The target was an mRNA interferase from an Actinomycetota bacterium.

Target sequence: MTRYGAARPARPDKVERGQIWIVDFEPVLGKEMNKERPALVLSYDILNSSGWRLATVIPFSTKRMEGNELRLEVRPPLGGLRETSFAVCDYLRTISQARLMSYLGRLPAGLISEIGERVRISLEI

Starting nanobody, numbered sequentially along the chain: DVQLQESGGGLVQAGGSLRLSCAASGSISKLWVSGWWRQAPGKEREFVARIVSNGGTDLADSVKGRFTISIDSAENTLALQMNRLKPEDTAVYYCFANNDDKYWGQGTQVTVSS

Modelled complex:
Amino acid sequence: MTRYGAARPARPDKVERGQIWIVDFEPVLGKEMNKERPALVLSYDILNSSGWRLATVIPFSTKRMEGNELRLEVRPPLGGLRETSFAVCDYLRTISQARLMSYLGRLPAGLISEIGERVRISLEI
Amino acid sequence: DVQLQESGGGLVQAGGSLRLSCAASGSISKLWVSGWWRQAPGKEREFVARIVSNGGTDLADSVKGRFTISIDSAENTLALQMNRLKPEDTAVYYCFANNDDKYWGQGTQVTVSS
């Protein structure tokens, strides 16, 4: 529903850079990012469309870390998020697309660029 | 901390319908994911359905076309409408929800007789 309510986004036919999905990160070890949570597809579309069915994603957390410049705040309704969330840019992970559960929406290009900057910083590139 | 409580389970004949409800003590609309898992005797817990906060849904292949999941934000409840029930749907159904923490209900028994 409907004319005045928030519509559910249709599941896209293909995985593309900028999409946010609920992702199943289990199993994990130690301090790896766990659980089902939102994540941004950051990998470029040549990788996303390859026969290997992989994607590199950036997970979100609801927890602010004071002084941690590698976390980027994203406020609802951006990307289909309903709660202020933080892109945890140093927790990038290449995963099977089979881990992508439900499509939430697409993040604006400016925020994708800011996340990319933080990934470059975290990797000294 | 969110507490979840299921209701609506019971005994039903094959082909029948049941509607499960899950009441939440905290705001369910702020959680990333809510949904249902089930566990048949002697089997591991298996995924049934999930709904994300913006209304997107995902259902297990075994229940697609028969089950529907929804959230009523005003009543702060999660629902599972189960139609055309089969004996293999017999299980304890658990409501779940999560953000950085994962929360489970106590379970409600659904029994489908032939």

All structures and effects on binding described here came from computer prediction, not from laboratory measurement.

Following V52→L in CDR2, the binder was predicted to bind less tightly than the starting design, which remained the incumbent. V52 had nestled against the target's I22, S102 and L104, whereas the leucine variant could not be placed reliably. Leucine is similarly hydrophobic but longer, so shape may have been the problem.

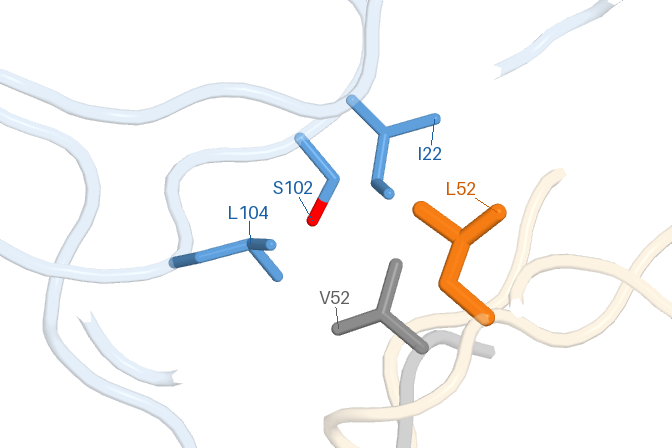
V52→L beside target I22, S102 and L104, with the old side chain gray, the new one orange and target residues blue. Here and below, any dashes link polar atoms that lie close in one sampled model; the description keeps to bonds found in a majority of the models.

In the variant combining S29→T, R50→Y, G56→A and D101→L, the modelled hold was weaker. No dependable pose emerged. The binder's R50 had formed a salt bridge with target E36 and leaned on M101, while the other three positions only grazed the target. Losing that charge pair was a plausible cause, though untested alone.

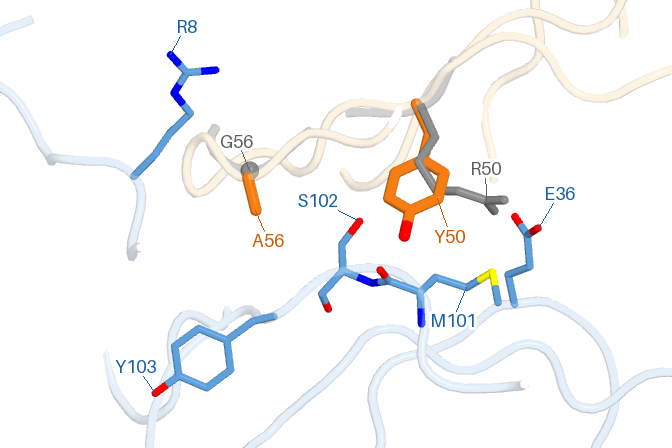
R50→Y and G56→A near target R8, E36 and M101, with the variant overlaid on the earlier pose.

Predicted binding under V33→T, G55→R, T57→V and F96→L was impaired, and the pose uncertain. V33 had rested on target I22, and G55 had hydrogen-bonded through its backbone to target R8. T57 and F96 were peripheral. A polar group against isoleucine or one arginine beside another could each have hurt.

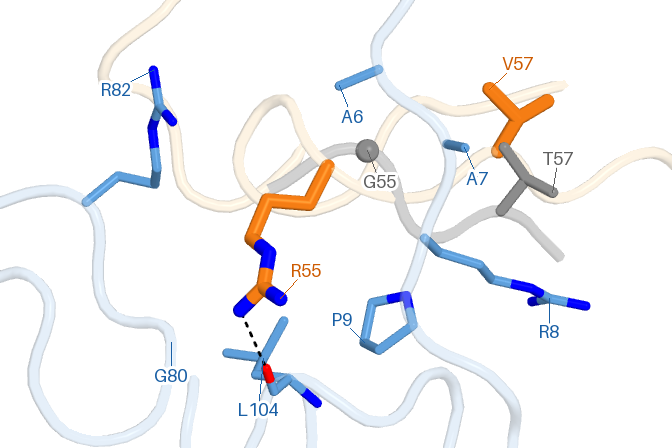
G55→R and T57→V near target R8, R82 and L104.

D100→Q in CDR3 yielded a binder predicted to grip less firmly, with no settled pose. The aspartate had made a salt bridge with target R37, hydrogen-bonded to K35, S61 and T62, and lain against K63. Glutamine is neutral and longer, so it probably matched neither the charge nor the spacing of this basic patch.

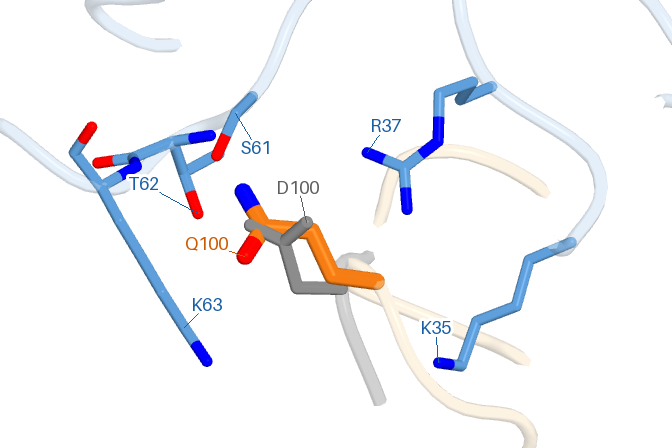
D100→Q among target K35, R37, S61, T62 and K63, overlaid on the earlier pose.

With D101→F, predicted binding held roughly steady. The aspartate had only brushed target K35, and the phenylalanine lay against K63 instead. The new contact brought no evident benefit, and the substitution was not kept.

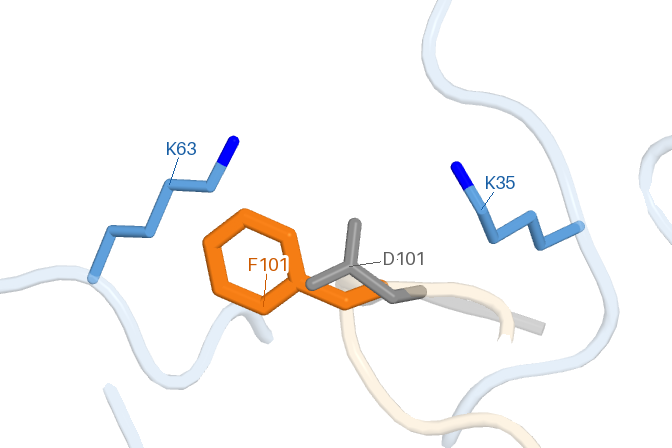
D101→F beside target K35 and K63.

In terms of computed binding, W32→Y with K102→F was a step backward. The variant had no trustworthy pose. W32 in CDR1 had spread across target R37, P38, S61 and T62, while the binder's K102 only skimmed K35 and E36. Tyrosine's smaller ring may have covered that surface poorly, although the second substitution could have contributed.

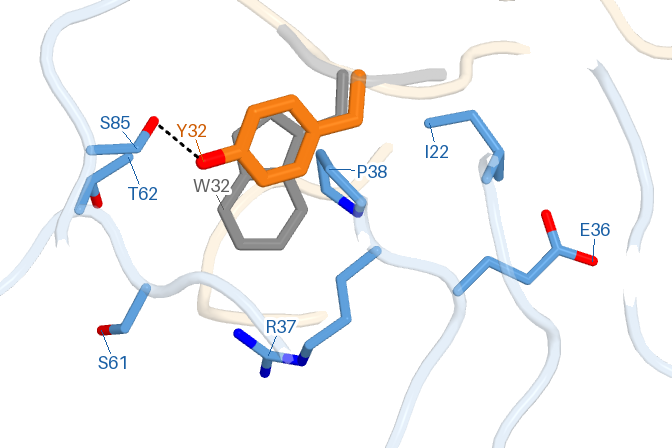
W32→Y against target R37, P38, S61 and T62.

Following L31→F, V52→I, N98→F and N99→D, the binder was expected to bind less tightly. Its placement was unresolved. L31 and N99 had made little contact, but N98 had hydrogen-bonded to the backbone of target E36, which a phenylalanine side chain cannot do. V52's packing might also have been disturbed, so no single cause stood out.

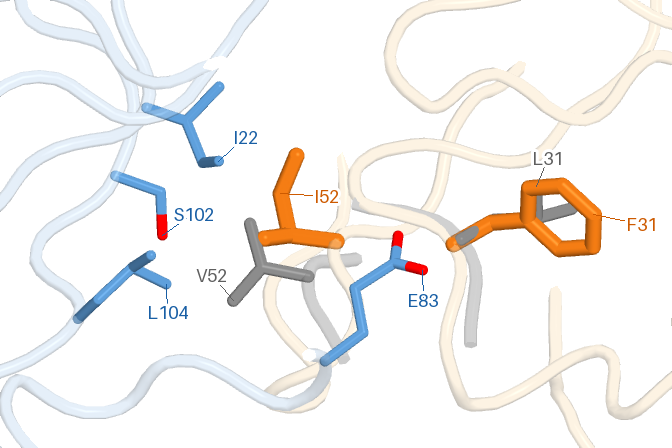
V52→I and L31→F near target I22, E83, S102 and L104.

In the N98→E variant, the predicted hold was weaker, without a credible pose. Glutamate cannot donate a hydrogen bond as asparagine does, and it would have brought negative charge close to the target's E36. Either could explain the loss.

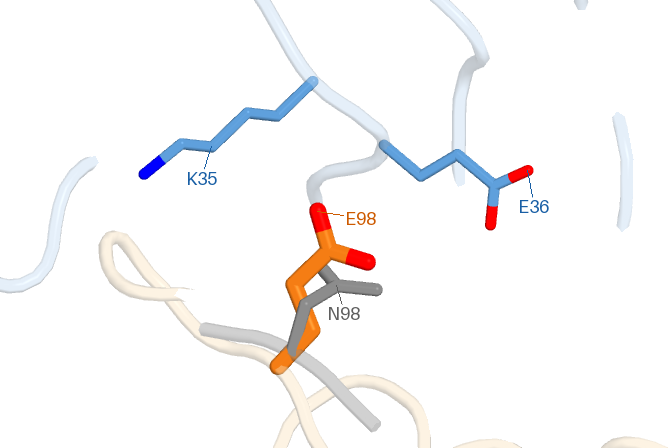
N98→E beside target K35 and E36.

Modelled binding under G56→R was impaired. The glycine had scarcely reached target R8, and the arginine variant could not be positioned with confidence. Repulsion between the two arginines was a reasonable suspect.

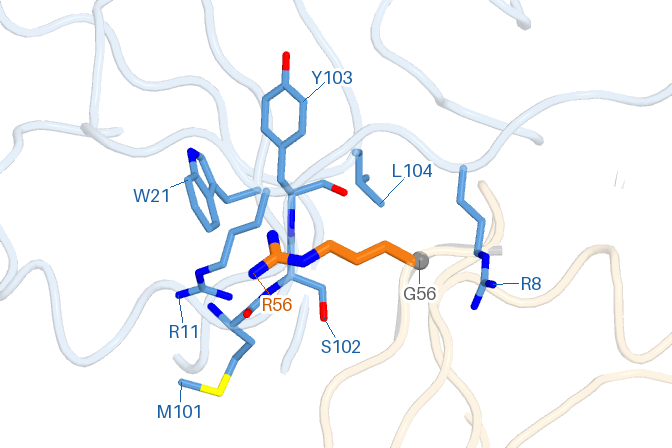
G56→R near target R8, M101 and S102, overlaid on the earlier pose.

W32→I yielded a binder predicted to grip less firmly, again with an uncertain pose. Isoleucine is hydrophobic but lacks the flat face that tryptophan had laid over target R37, P38, S61 and T62. Together with the tyrosine variant, this suggested a need for the large ring.

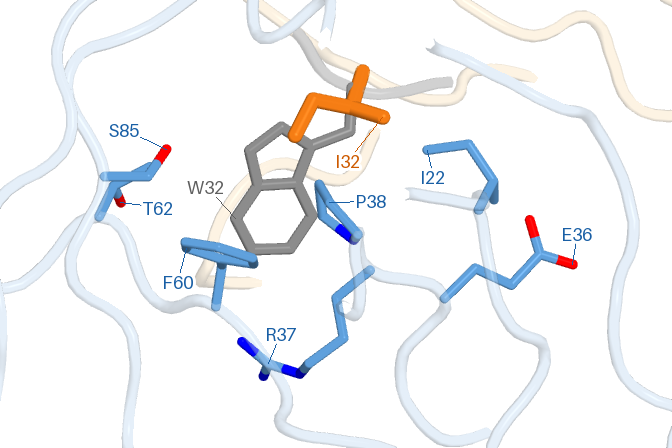
W32→I near target R37, P38 and T62.

With G55→I, predicted binding deteriorated and no clear pose was found. Glycine allows backbone angles that a branched residue resists, so isoleucine may have distorted the loop that hydrogen-bonded to target R8. The earlier arginine at this position fitted the same reading.

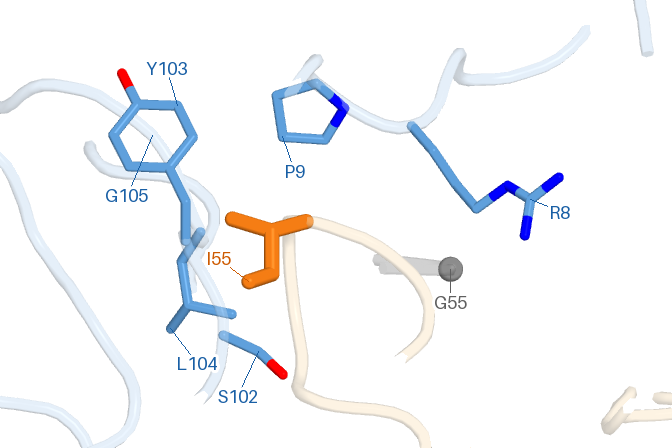
G55→I near target R8, S102 and L104, overlaid on the earlier pose.

In terms of computed binding, G56→Y was a large improvement, and it became the incumbent. Where glycine had offered almost nothing, tyrosine settled onto target M101 and S102. Salt bridges also appeared from the binder's D101 to target K63 and from its K102 to target E36. The ring probably added useful packing without arginine's positive charge.

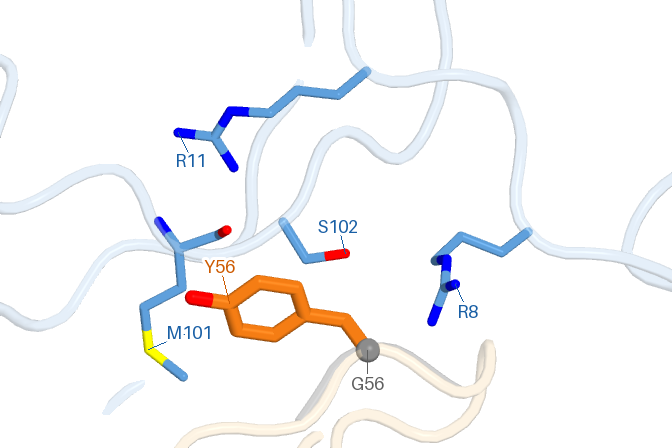
G56→Y near target R8, M101 and S102, with the old binder overlaid on the new pose.

Following V52→M and N99→D, the binder was predicted to bind far less tightly than the Y56 incumbent. It had no reliable pose. V52 had sat against target I22 and S102, and N99 had lightly touched K35 and E83. Methionine might have been crowded, or aspartate repelled by E83, but the pair could not be separated.

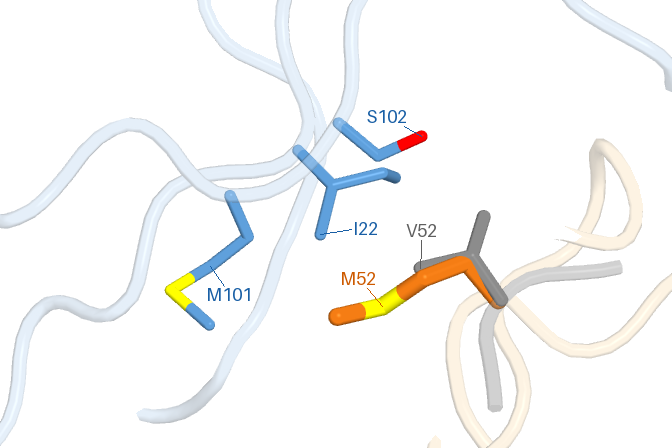
V52→M beside target I22, M101 and S102.

In the variant with I51→W and N98→H, the modelled hold was stronger, and both substitutions joined Y56 in the incumbent. I51 had had no consistent contact, whereas tryptophan reached target Y4. Histidine replaced asparagine's bond to the E36 backbone with packing on target K35 and E36 and a hydrogen bond to E36.

CDR2 also rearranged: S53 and N54 gained backbone bonds to target S102 and R8 respectively, while R50, V52 and N54 each lost a contact. Aromatic packing and a ring able to donate a hydrogen bond could both have helped.

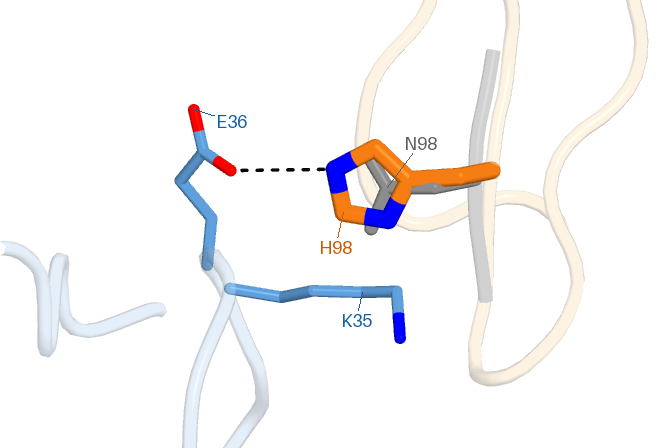
N98→H beside target K35 and E36.

Predicted binding under S53→T was roughly preserved, and the incumbent stayed. Threonine kept the backbone bond to target S102 but leaned on L104 instead of I22. The binder's R50 regained target M101, while its N54 and I71 lost their packing on L104 and Y4. These exchanges apparently cancelled out.

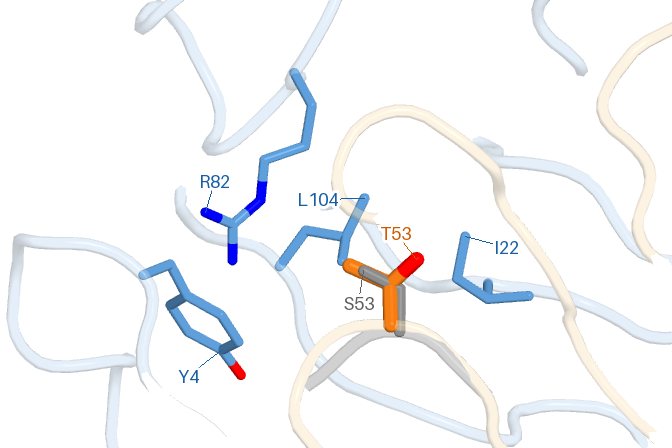
S53→T near target Y4, I22, R82 and L104.

V52→M, S53→T, Y56→D and N99→D together yielded a binder predicted to grip more firmly, and all four were kept. M52 added target S102 to valine's contacts with I22 and M101. T53 lay against L104, its backbone bond moving from S102 to R82. D56 gave up tyrosine's packing on M101 but formed a salt bridge with target R8 and a hydrogen bond to S102. D99 traded a hydrogen bond to target E83 for packing on T62 and E83, despite the like charge.

The R8 salt bridge suited the earlier result with arginine at 56, but no substitution could be credited alone. M52 and D99 had fared badly as a pair before, so their effect evidently depended on the surrounding residues, in ways the contacts did not explain.

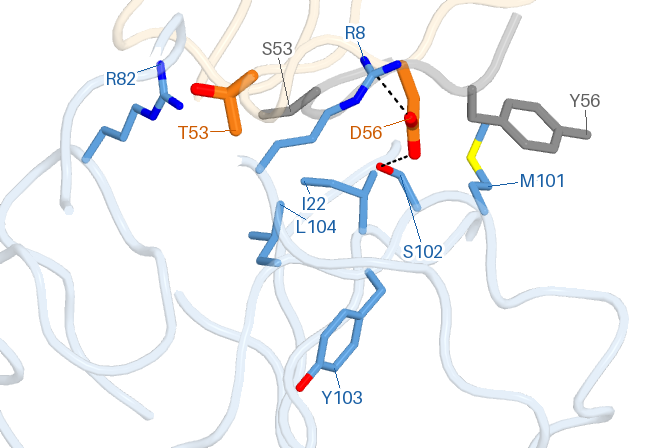
S53→T and Y56→D near target R8, R82, S102 and L104.

That variant was the best overall, with a confident modelled interface and far better predicted binding than the start. It carried I51→W, V52→M, S53→T, G56→D, N98→H and N99→D.

Final sequence: DVQLQESGGGLVQAGGSLRLSCAASGSISKLWVSGWWRQAPGKEREFVARWMTNGDTDLADSVKGRFTISIDSAENTLALQMNRLKPEDTAVYYCFAHDDDKYWGQGTQVTVSS

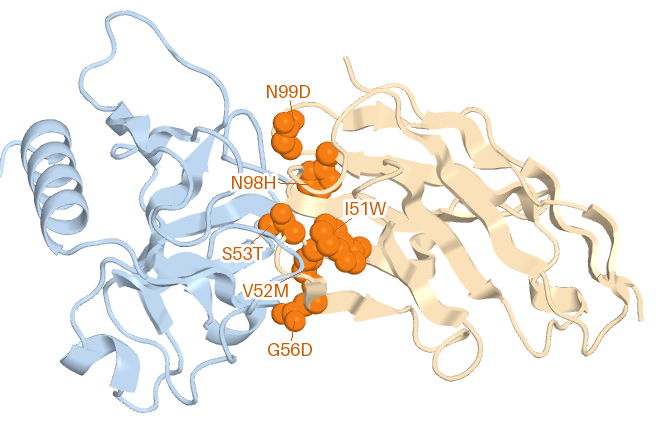
The final complex, with the target pale blue, the binder pale orange and side chains that differ from the start as orange spheres.

For this target, the predictions favored keeping the binder's W32 as a broad ring over target R37 and P38, D100 as a short acid beside R37, and the flexible G55 near R8. R50, paired with target E36, also looked worth keeping, though it was never changed alone.

At binder position 56, they favored tyrosine against target M101 or, alongside other substitutions, aspartate facing R8. Position 98 suited a hydrogen-bond donor toward E36, with histidine arriving together with W51 against target Y4. Position 52 suited a hydrophobic side chain on I22, its best shape depending on its neighbors.

The predictions disfavored shrinking W32, replacing D100 with glutamine, adding bulk at 55, and placing like charges at 56 or 98, beside target R8 and E36.